# Antibody Fv against a bacterial nucleotidyltransferase domain-containing protein

The target is a nucleotidyltransferase domain-containing protein from bacteria: MDLKQRPKRGTFMCSKSNLNDLLSEVAQYAQEYFGSSLDAVILYGSYARGDADDESDVDIMLLIKRSAEELAAQRKVWTKFGTALDLKYNVFTSFWLQDADTFYSWKDVMPFFNNIIKEGVRIRV

The starting binder is an antibody Fv with a heavy chain (HC) and a light chain (LC), each numbered sequentially from its first residue: VH: EVQLQESGAELMKPGASVKISCKATGYSLTDFSAEWIKQRPGHSLEWIGEIFPRRGKIYYNEKVKGKVTFTADASSNTAYMQLSSLTSEDSAVYYCARDNLYDVYWGQGTTLTVSS VL: DIELTQSPATLSVTPGDSVSLSCRASQSVINFLHWYQQKSHESPRLLIKYTSELESGIPSRFSGSGSGTDFTLSINSVETEDFGVYFCQQEYGTTDTFGGGTKLDIK

This is the structural model for those sequences.
């Protein structure tokens, strides 16, 4: 692959109402796609902290009871879903598919996972 | 109005390479994706892969890995698919498409003929 | 890859007949199955998405049903404009795949 880093996008900030609608759509799609393997849908980053600006991604972690290898193979589906949401809500979504076992095993020691614990907002599924 | 315009028909010899273009109008192609589909005469549709330029992601069907290369150019709003080491098995109509899960648009198709 | 098997390969009907086209997946695709129509020398046209959602502009005589591995496209009262080839597509797996097609012919 020879794509350069994606260009800086224009100014997109999601309103609170649109954010709730987006997250509901994510939770529904994740529940349909992963079924009983879905552990959690977690909003994190600046939108979860309340300090998002026009250039902020909507950062979403999916915790899934599947292997990391299986989740890597499913990234195309979620890249495509994220692109569709970006169009619908005029934002930039960022999906992190994480195997639940690794997350819970390392949540107290890995800074990224620890931040998810501290700042993340779990979306009711 | 969303439209995908593909390059014209190609007649190629075995072993050559060809680059098929897909120009988008009515939307920014590099903010979305371009999908490529092959159809041999009398056969079904075969997914080749998809490029997501803004996200910097490319996904190829494993069956065509090493045969196919996707690129996209933001300034011309055009996606490209290059096929290398052509054989008669590559003779087909090649479609580009935009599928955003809510609606889908297809190019008109590019006929590639590979003959000795 | 997830294989999609369509049956029958060809279906000959008279306008006004009602028909059902079958698509069977080699493993569950939940509801991530779509139906396309293709007429001679034309690009495919999306009819049904996510098993049963009728695409905008598609006549209501088309409907879809099923789940998991077994899916059906139904056409109530076939019209002359409906003749062509119908393909199912799945978007659940890593690689998108299409069925072999069902050709709908006039009897």
């Amino acid at each position: 692959m020879d794509l350069k880093q994606r260009p800086k996008r224009g100014t997109f900030m999601c309103s609170k109402s649109n954010l709730n609608d987006l997250l509901s759509e994510v939770a529904q799609y994740a529940q349909e796609y992963f079924g009983s393997s879905l552990d959690a849908v977690i909003l994190y980053g600046s939108y979860a902290r309340g300090d998002a600006d026009d250039e902020s991604d909507v950062d979403i972690m999916l915790l899934i009871k599947r292997s990391a290898e299986e989740l890597a193979a499913q990234r195309k589906v979620w890249t495509k879903f994220g692109t569709a949401l970006d169009l619908k809500y005029n934002v930039f979504t960022s999906f992190w598919l994480q195997d639940a076992d690794t997350f819970y095993s390392w949540k107290d020691v890995m800074p990224f996972f620890n931040n998810i614990i501290k700042e993340g907002v779990r979306i009711r599924v | 109005e969303v439209q995908l315009q593909e390059s014209g028909a190609e007649l190629m010899k075995p072993g050559a390479s060809v680059k098929i273009s897909c120009k988008a109008t009515g939307y920014s192609l590099t903010d979305f994706s371009a999908e490529w589909i092959k159809q041999r005469p009398g056969h079904s549709l075969e997914w080749i892969g998809e490029i997501f330029p803004r996200r910097g992601k490319i996904y190829y069907n494993e069956k065509v890995k090493g045969k196919v290369t996707f690129t996209a150019d933001a300034s011309s709003n055009t996606a490209y698919m290059q096929l290398s080491s052509l054989t008669s098995e590559d003779s087909a109509v090649y479609y580009c498409a935009r599928d955003n899960l809510y609606d889908v648009y297809w190019g008109q198709g590019t006929t590639l003929t590979v003959s000795s | 890859d997830i294989e999609l098997t369509q049956s029958p390969a060809t279906l000959s009907v008279t306008p006004g007949d009602s028909v059902s086209l079958s698509c069977r997946a080699s493993q569950s695709v939940i509801n991530f199955l779509h139906w396309y129509q293709q007429k001679s020398h034309e690009s495919p046209r999306l009819l049904i998405k996510y098993t049963s959602e009728l695409e905008s502009g598609i006549p209501s005589r088309f409907s879809g049903s099923g789940s998991g591995t077994d899916f059906t496209l139904s056409i109530n009262s076939v019209e002359t404009e409906d003749f062509g080839v119908y393909f199912c597509q799945q978007e659940y797996g890593t690689t998108d795949t299409f069925g072999g097609g069902t050709k709908l012919d006039i009897k």

Structures and binding outcomes alike were computed from modelled interfaces; none was measured.

## CDR-H3, CDR-L1 and CDR-H2

Trial 1 combined two changes, HC N100W in CDR-H3 and LC F32W in CDR-L1. In the starting design, HC N100 only grazed target A84, while LC F32 lay against target Y29, E32 and Y33. With both tryptophans in place, the target was predicted to be engaged far worse than by the baseline, so neither was kept. HC W100 now packed against T83, A84 and L87, and LC W32 against Y29, Y33 and V77. Elsewhere, HC E35 lost its salt bridge with target K80, and HC E50 and HC D99 lost their packing on that lysine. The added bulk may have disturbed the acidic grip on K80, but the trial cannot say which tryptophan was responsible.

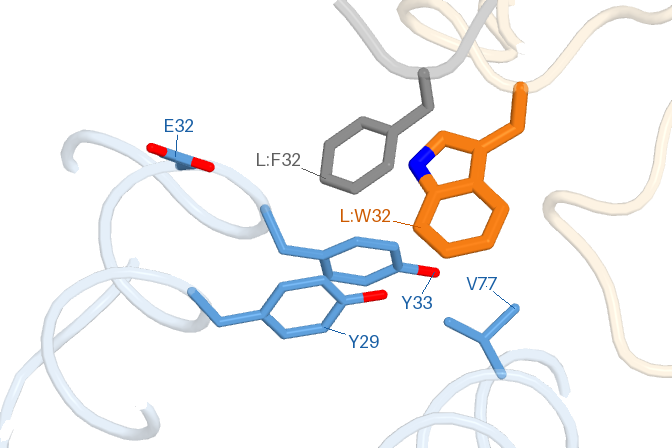
LC F32W beside target residues Y29, E32, Y33 and V77, with the old side chain in gray, the new one in orange and the target's residues in blue. Each close-up shows one of several predicted models, with close polar atoms joined by dashes; a bond that most other predictions lack is treated as absent in the text.

Trial 2 made a single change in CDR-H2, HC F52M. The phenylalanine had packed against target T79, K80 and T83. The predictions placed F52M far below the baseline, and F52 stayed. The model did not settle on a reliable position for M52, so its new contacts cannot be read. One plausible reason for the drop is that methionine is flexible and lacks the flat aromatic face that F52 offered to this mixed patch of threonine and lysine.

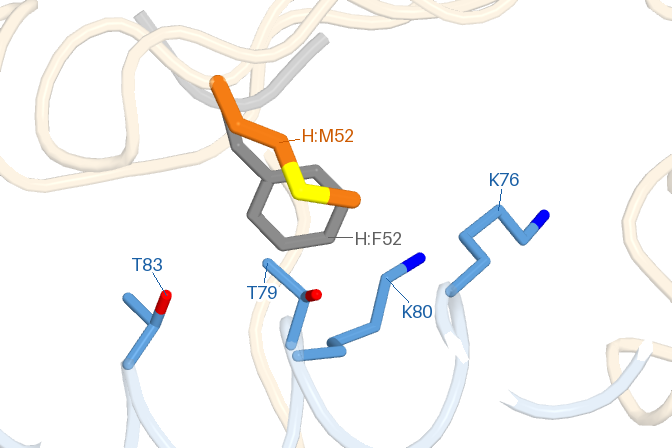
HC F52M with target residues K76, T79, K80 and T83.

Trial 3 went back to CDR-L1 with LC I30G, which removed a side chain that had just brushed target E32. It was the I30G variant whose binding was assessed here, and that binding was predicted to be stronger than the baseline's. The glycine was carried forward. G30 made no lasting contact with the target, so the gain did not come from a new interaction at this position. A possible reason is that a greasy isoleucine gained little beside a charged glutamate, leaving little to lose.

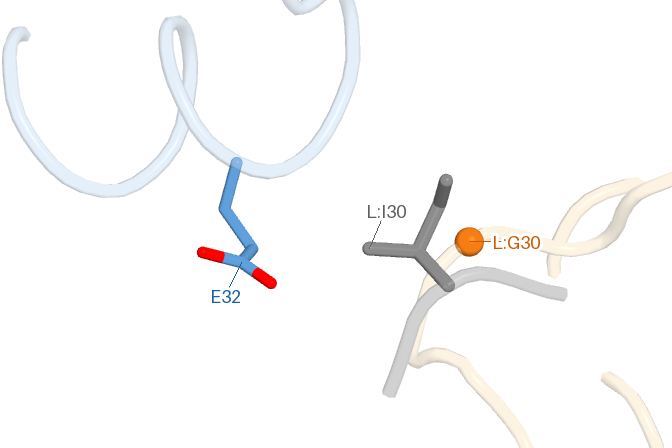
LC I30G with target residue E32.

Trial 4 paired HC G56N with HC Y59F, both in CDR-H2. G56 had only skimmed target L3. Y59 had packed on target K76 and T79 and also hydrogen-bonded to T79. With G56N and Y59F in place, the target was predicted to be engaged about as well as by the baseline, and neither change was adopted. N56 held no steady contact. F59 packed on R75, K76 and T79, but without a hydroxyl it could not keep the hydrogen bond. Its retained aromatic packing may have made up for that loss, though the pairing leaves each change's own effect unknown.

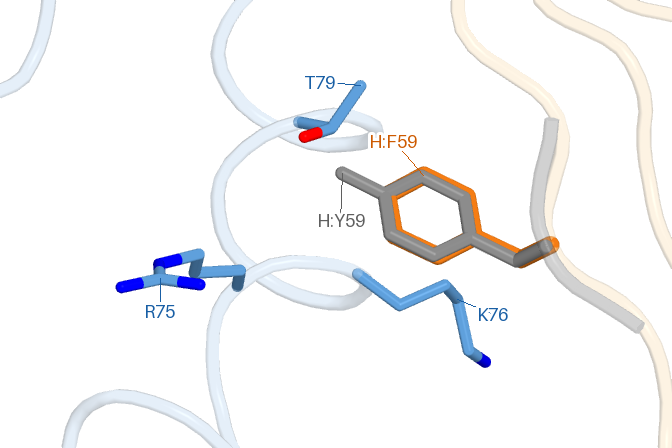
HC Y59F with target residues R75, K76 and T79.

## CDR-H1 and the light-chain loops

Trial 5 joined HC F32Y in CDR-H1 to LC T94N in CDR-L3. HC F32 had packed on target L87, and the side chain of LC T94 had hydrogen-bonded to the backbone of target A73. The predictions placed the pair above the baseline, and both changes were carried forward. HC Y32 kept the packing on L87. LC N94 gained much more: its side chain hydrogen-bonded to the backbone of A72, Q74, R75 and K76, its own backbone bonded to that of A73, and it packed on A73 and K76. HC E50 also picked up a salt bridge with target K76, and LC Y50 a hydrogen bond to target Y29, while LC F32 no longer packed on E32. Asparagine's polar amide suits a stretch of exposed backbone, which probably helped, but the two changes were never separated.

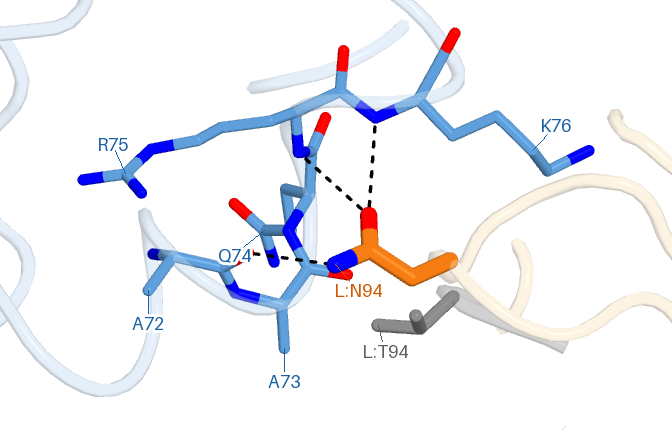
LC T94N with target residues A72, A73, Q74, R75 and K76.

Trial 6 tested LC Y50R in CDR-L2, where Y50 had hydrogen-bonded to target Y29. It was the Y50R variant whose binding was assessed here, and that binding was predicted to be on par with the baseline's. The tyrosine stayed. R50 packed on Y29 and formed a salt bridge with target E32, and HC Y102 gained a hydrogen bond to target E25 and packing on A84. Opposite charges explain the new salt bridge, but the contacts do not show why it brought no overall gain.

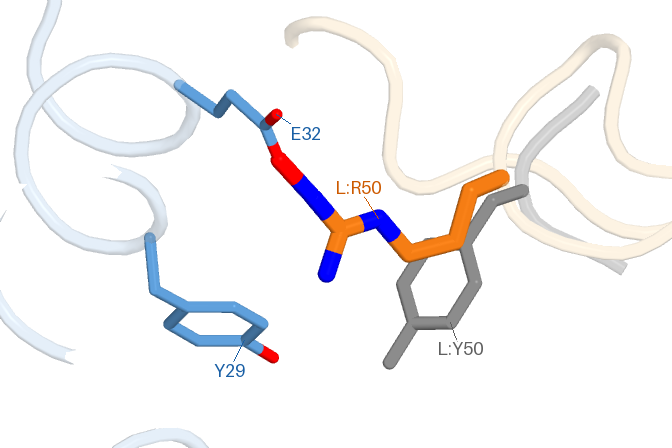
LC Y50R with target residues Y29 and E32.

## The CDR-H2 loop

Trial 7 changed one residue, HC R55N. R55 had been heavily engaged: it formed a salt bridge with target D86, hydrogen-bonded to T83, T93 and the backbone of G82 and T93, and packed on G82 and F92. With R55N in place, the target was predicted to be engaged worse than by the baseline, and the arginine was retained. N55 merely grazed T79. Neighbouring HC R54 gained packing on D86 and a hydrogen bond to the backbone of V91, evidently without making good the loss. Asparagine is shorter and uncharged, so it could not replace the salt bridge with D86.

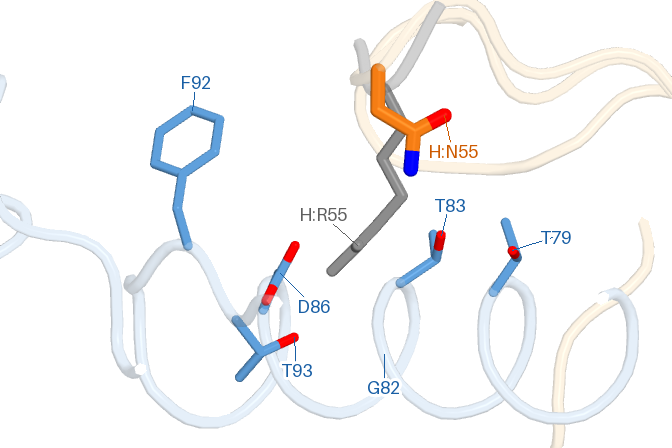
HC R55N with target residues T79, G82, T83, D86, F92 and T93.

Trial 8 combined HC R54S with LC G93S in CDR-L3. R54 had packed on target F92, and G93 had lightly touched A73, K76 and V77. The predictions placed the pair level with the baseline, and neither change was kept. S54 made only faint contact with R6, P7, T83 and F92, while LC S93 touched the same residues as the glycine had. HC Y102 gained a hydrogen bond to E25 and packing on A84, but HC L101 lost its packing on A84 and LC Y50 its bond to Y29. These mixed shifts may have roughly cancelled out.

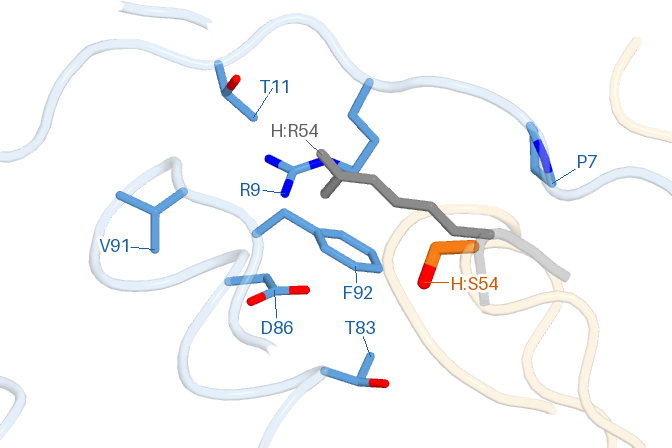
HC R54S with target residues P7, R9, T11, T83, D86, V91 and F92.

Trial 9 changed HC R55K and HC K57E together. R55 still held the D86 salt bridge and the bonds around G82, T83 and T93 described in trial 7, and K57 packed on target T79. It was the R55K and K57E variant whose binding was assessed here, and that binding was predicted to be stronger than the baseline's. Both changes were carried forward. K55 kept the salt bridge with D86, hydrogen-bonded to T93 and its backbone, and packed on T79, G82 and F92. E57 formed a salt bridge with target R75 and a hydrogen bond to T79, while still packing there. HC R54 gained packing on D86 and a bond to the backbone of V91, and HC Y102 gained packing on A84. Swapping a positive charge for a negative one near R75 is a likely contributor, but the shares of the two changes are unknown.

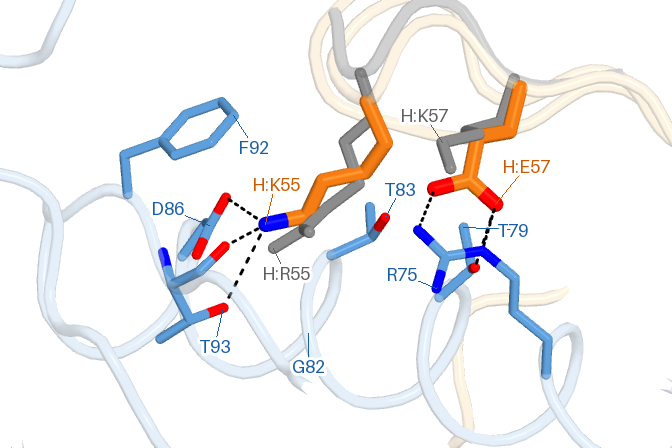
HC R55K and K57E with target residues R75, T79, G82, T83, D86, F92 and T93.

Trial 10 introduced HC P53T at a position whose proline made no steady contact with the target. With P53T in place, the target was predicted to be engaged about as well as by the baseline, and the proline stayed. T53 made no steady contact either, and HC Y59 lost its packing on T79. A side chain that does not reach the target would be expected to have little direct effect.

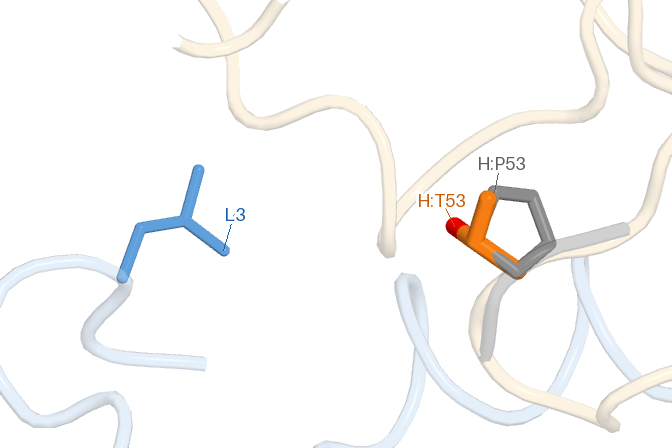
HC P53T with target residue L3.

## CDR-H1, CDR-H3 and CDR-L3

Trial 11 paired HC Y32L with LC E91N. HC Y32 had packed on target L87, and LC E91 had formed a salt bridge with target K80. The predictions placed the pair level with the baseline, and neither change was adopted. HC L32 packed on T83 and L87, whereas LC N91 only brushed V77. The backbone of HC D99 gained a hydrogen bond to K80, but HC R54 lost its contacts with D86 and V91. Losing E91's charge may have been tolerable because other acidic residues of the binder still faced K80.

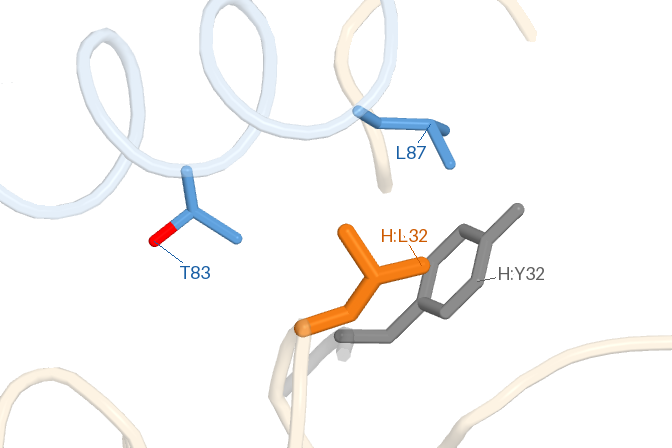
HC Y32L with target residues T83 and L87.

Trial 12 combined HC L101W in CDR-H3 with LC N94S. L101 had packed on target K80, F81 and A84. N94 had hydrogen-bonded to the backbone of A72, R75 and K76, shared a backbone-to-backbone bond with A73, and packed on A73 and K76. It was the L101W and N94S variant whose binding was assessed here, and that binding was predicted to be weaker than the baseline's. Both original residues stayed. HC W101 packed on Y29 and F81, and LC S94 kept only packing on A73. Salt bridges and hydrogen bonds made by HC E50, HC E57 and LC Y50 also disappeared. Serine's smaller side chain probably could not span the backbone sites that asparagine reached, though the tryptophan may share the blame.

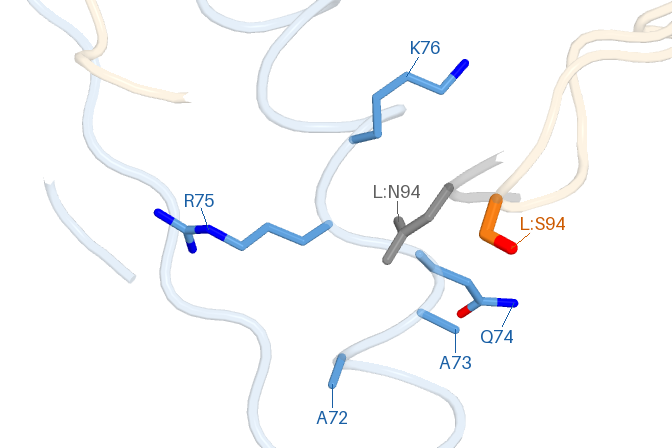
LC N94S with target residues A72, A73, Q74, R75 and K76.

## CDR-H2, CDR-H3 and CDR-L1

Trial 13 paired HC P53Y with HC E57Q. P53 had no steady contact, while E57 had its salt bridge with R75 and its hydrogen bond to, and packing on, T79. With P53Y and E57Q in place, the target was predicted to be engaged about as well as by the baseline, and neither was kept. Y53 just grazed P7, and Q57 retained only the packing on T79. Glutamine has no charge to pair with R75, yet the pair as a whole lost no ground.

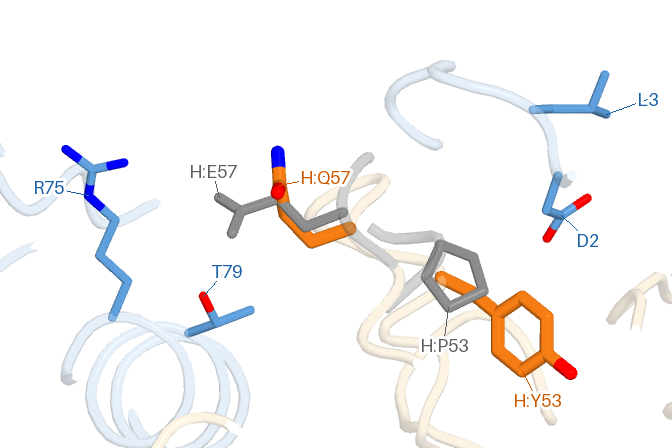
HC P53Y and E57Q with target residues D2, L3, R75 and T79.

Trial 14 combined HC K55H with HC D99Y. K55 had the D86 salt bridge and the T93 bonds gained in trial 9, and D99 in CDR-H3 had a salt bridge with K80 and packed on it. The predictions placed the pair below the baseline, and both changes were dropped. H55 packed on T79, T83 and F92 but lost the link to D86. Y99 still packed on K80, without the salt bridge. HC Y59 also let go of R75 and T79. The loss of two charge pairings is a reasonable explanation, though it cannot be divided between the changes.

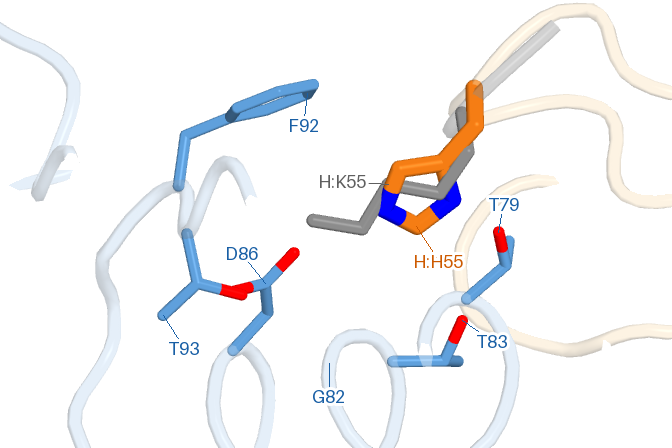
HC K55H with target residues T79, G82, T83, D86, F92 and T93.

Trial 15 changed HC Y102R in CDR-H3, where the tyrosine had packed on target A84. It was the Y102R variant whose binding was assessed here, and that binding was predicted to be on par with the baseline's. The tyrosine stayed. R102 found no steady contact, which suggests that the packing on A84 contributed little.

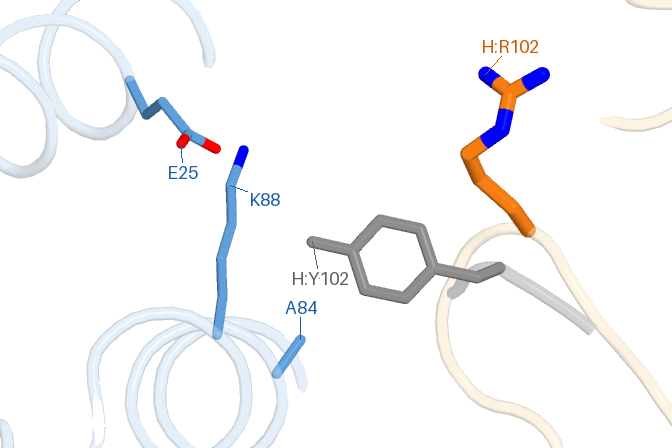
HC Y102R with target residues E25, A84 and K88.

Trial 16 paired HC V104Q in CDR-H3 with LC F32H in CDR-L1. V104 had no steady contact, and LC F32 packed on target Y29 and Y33. With V104Q and F32H in place, the target was predicted to be engaged about as well as by the baseline, and neither was adopted. Q104 still touched nothing steadily, and H32 packed on Y33 alone. Histidine is also aromatic, which may be why part of the packing survived.

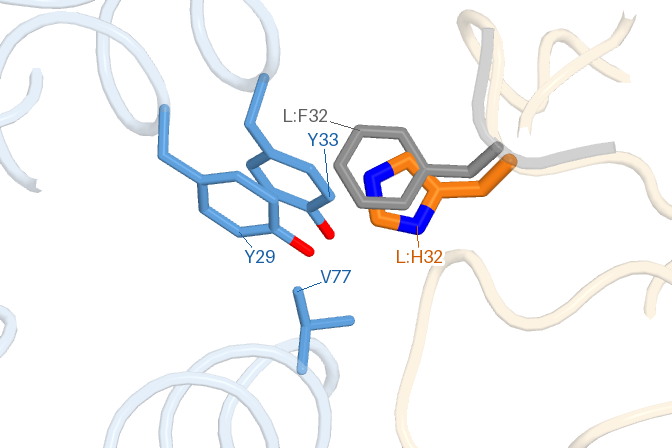
LC F32H with target residues Y29, Y33 and V77.

The overall best was therefore the design from trial 9, carrying LC I30G, HC F32Y, LC T94N, HC R55K and HC K57E. It was predicted to bind far better than the start: VH: EVQLQESGAELMKPGASVKISCKATGYSLTDYSAEWIKQRPGHSLEWIGEIFPRKGEIYYNEKVKGKVTFTADASSNTAYMQLSSLTSEDSAVYYCARDNLYDVYWGQGTTLTVSS VL: DIELTQSPATLSVTPGDSVSLSCRASQSVGNFLHWYQQKSHESPRLLIKYTSELESGIPSRFSGSGSGTDFTLSINSVETEDFGVYFCQQEYGNTDTFGGGTKLDIK

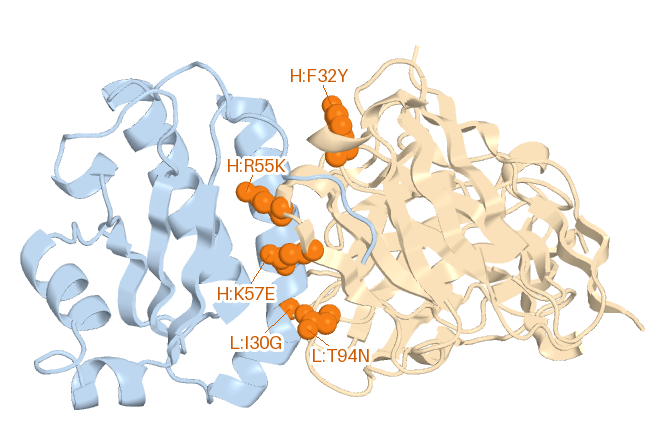
The whole final complex, with the target in pale blue, the binder in pale orange and the side chains that differ from the start as orange spheres.

## What this target wants from a binder

The predictions favored acidic side chains facing the target's lysines. In the final model, HC E35, HC E50, HC D99 and LC E91 all paired with K80, and HC E50 and LC D96 with K76. The evidence for each is uneven: E35, E50 and D96 were never changed, D99Y fell only alongside K55H, and E91N was tolerated alongside Y32L.

HC 55 called for a long, positively charged side chain to reach D86. Arginine and lysine both did so, asparagine alone was worse, and histidine was worse in a pair. HC 52 favored phenylalanine, with methionine far worse. LC 94 favored asparagine, whose amide met the target's exposed backbone, although every test there came with a second change.

HC 32 needed only something that could pack on L87, as phenylalanine, tyrosine and leucine all did. HC 57 was more open: glutamate suited R75, but glutamine held level in a pair. LC 30 did better as glycine than as isoleucine. HC 53 and HC 102 appeared tolerant of the changes tried.

The predictions advised against shortening or neutralizing HC 55 and against replacing the ring at HC 52. They also urged caution with added tryptophans, since both trials that introduced them did worse, though always in combination with another change.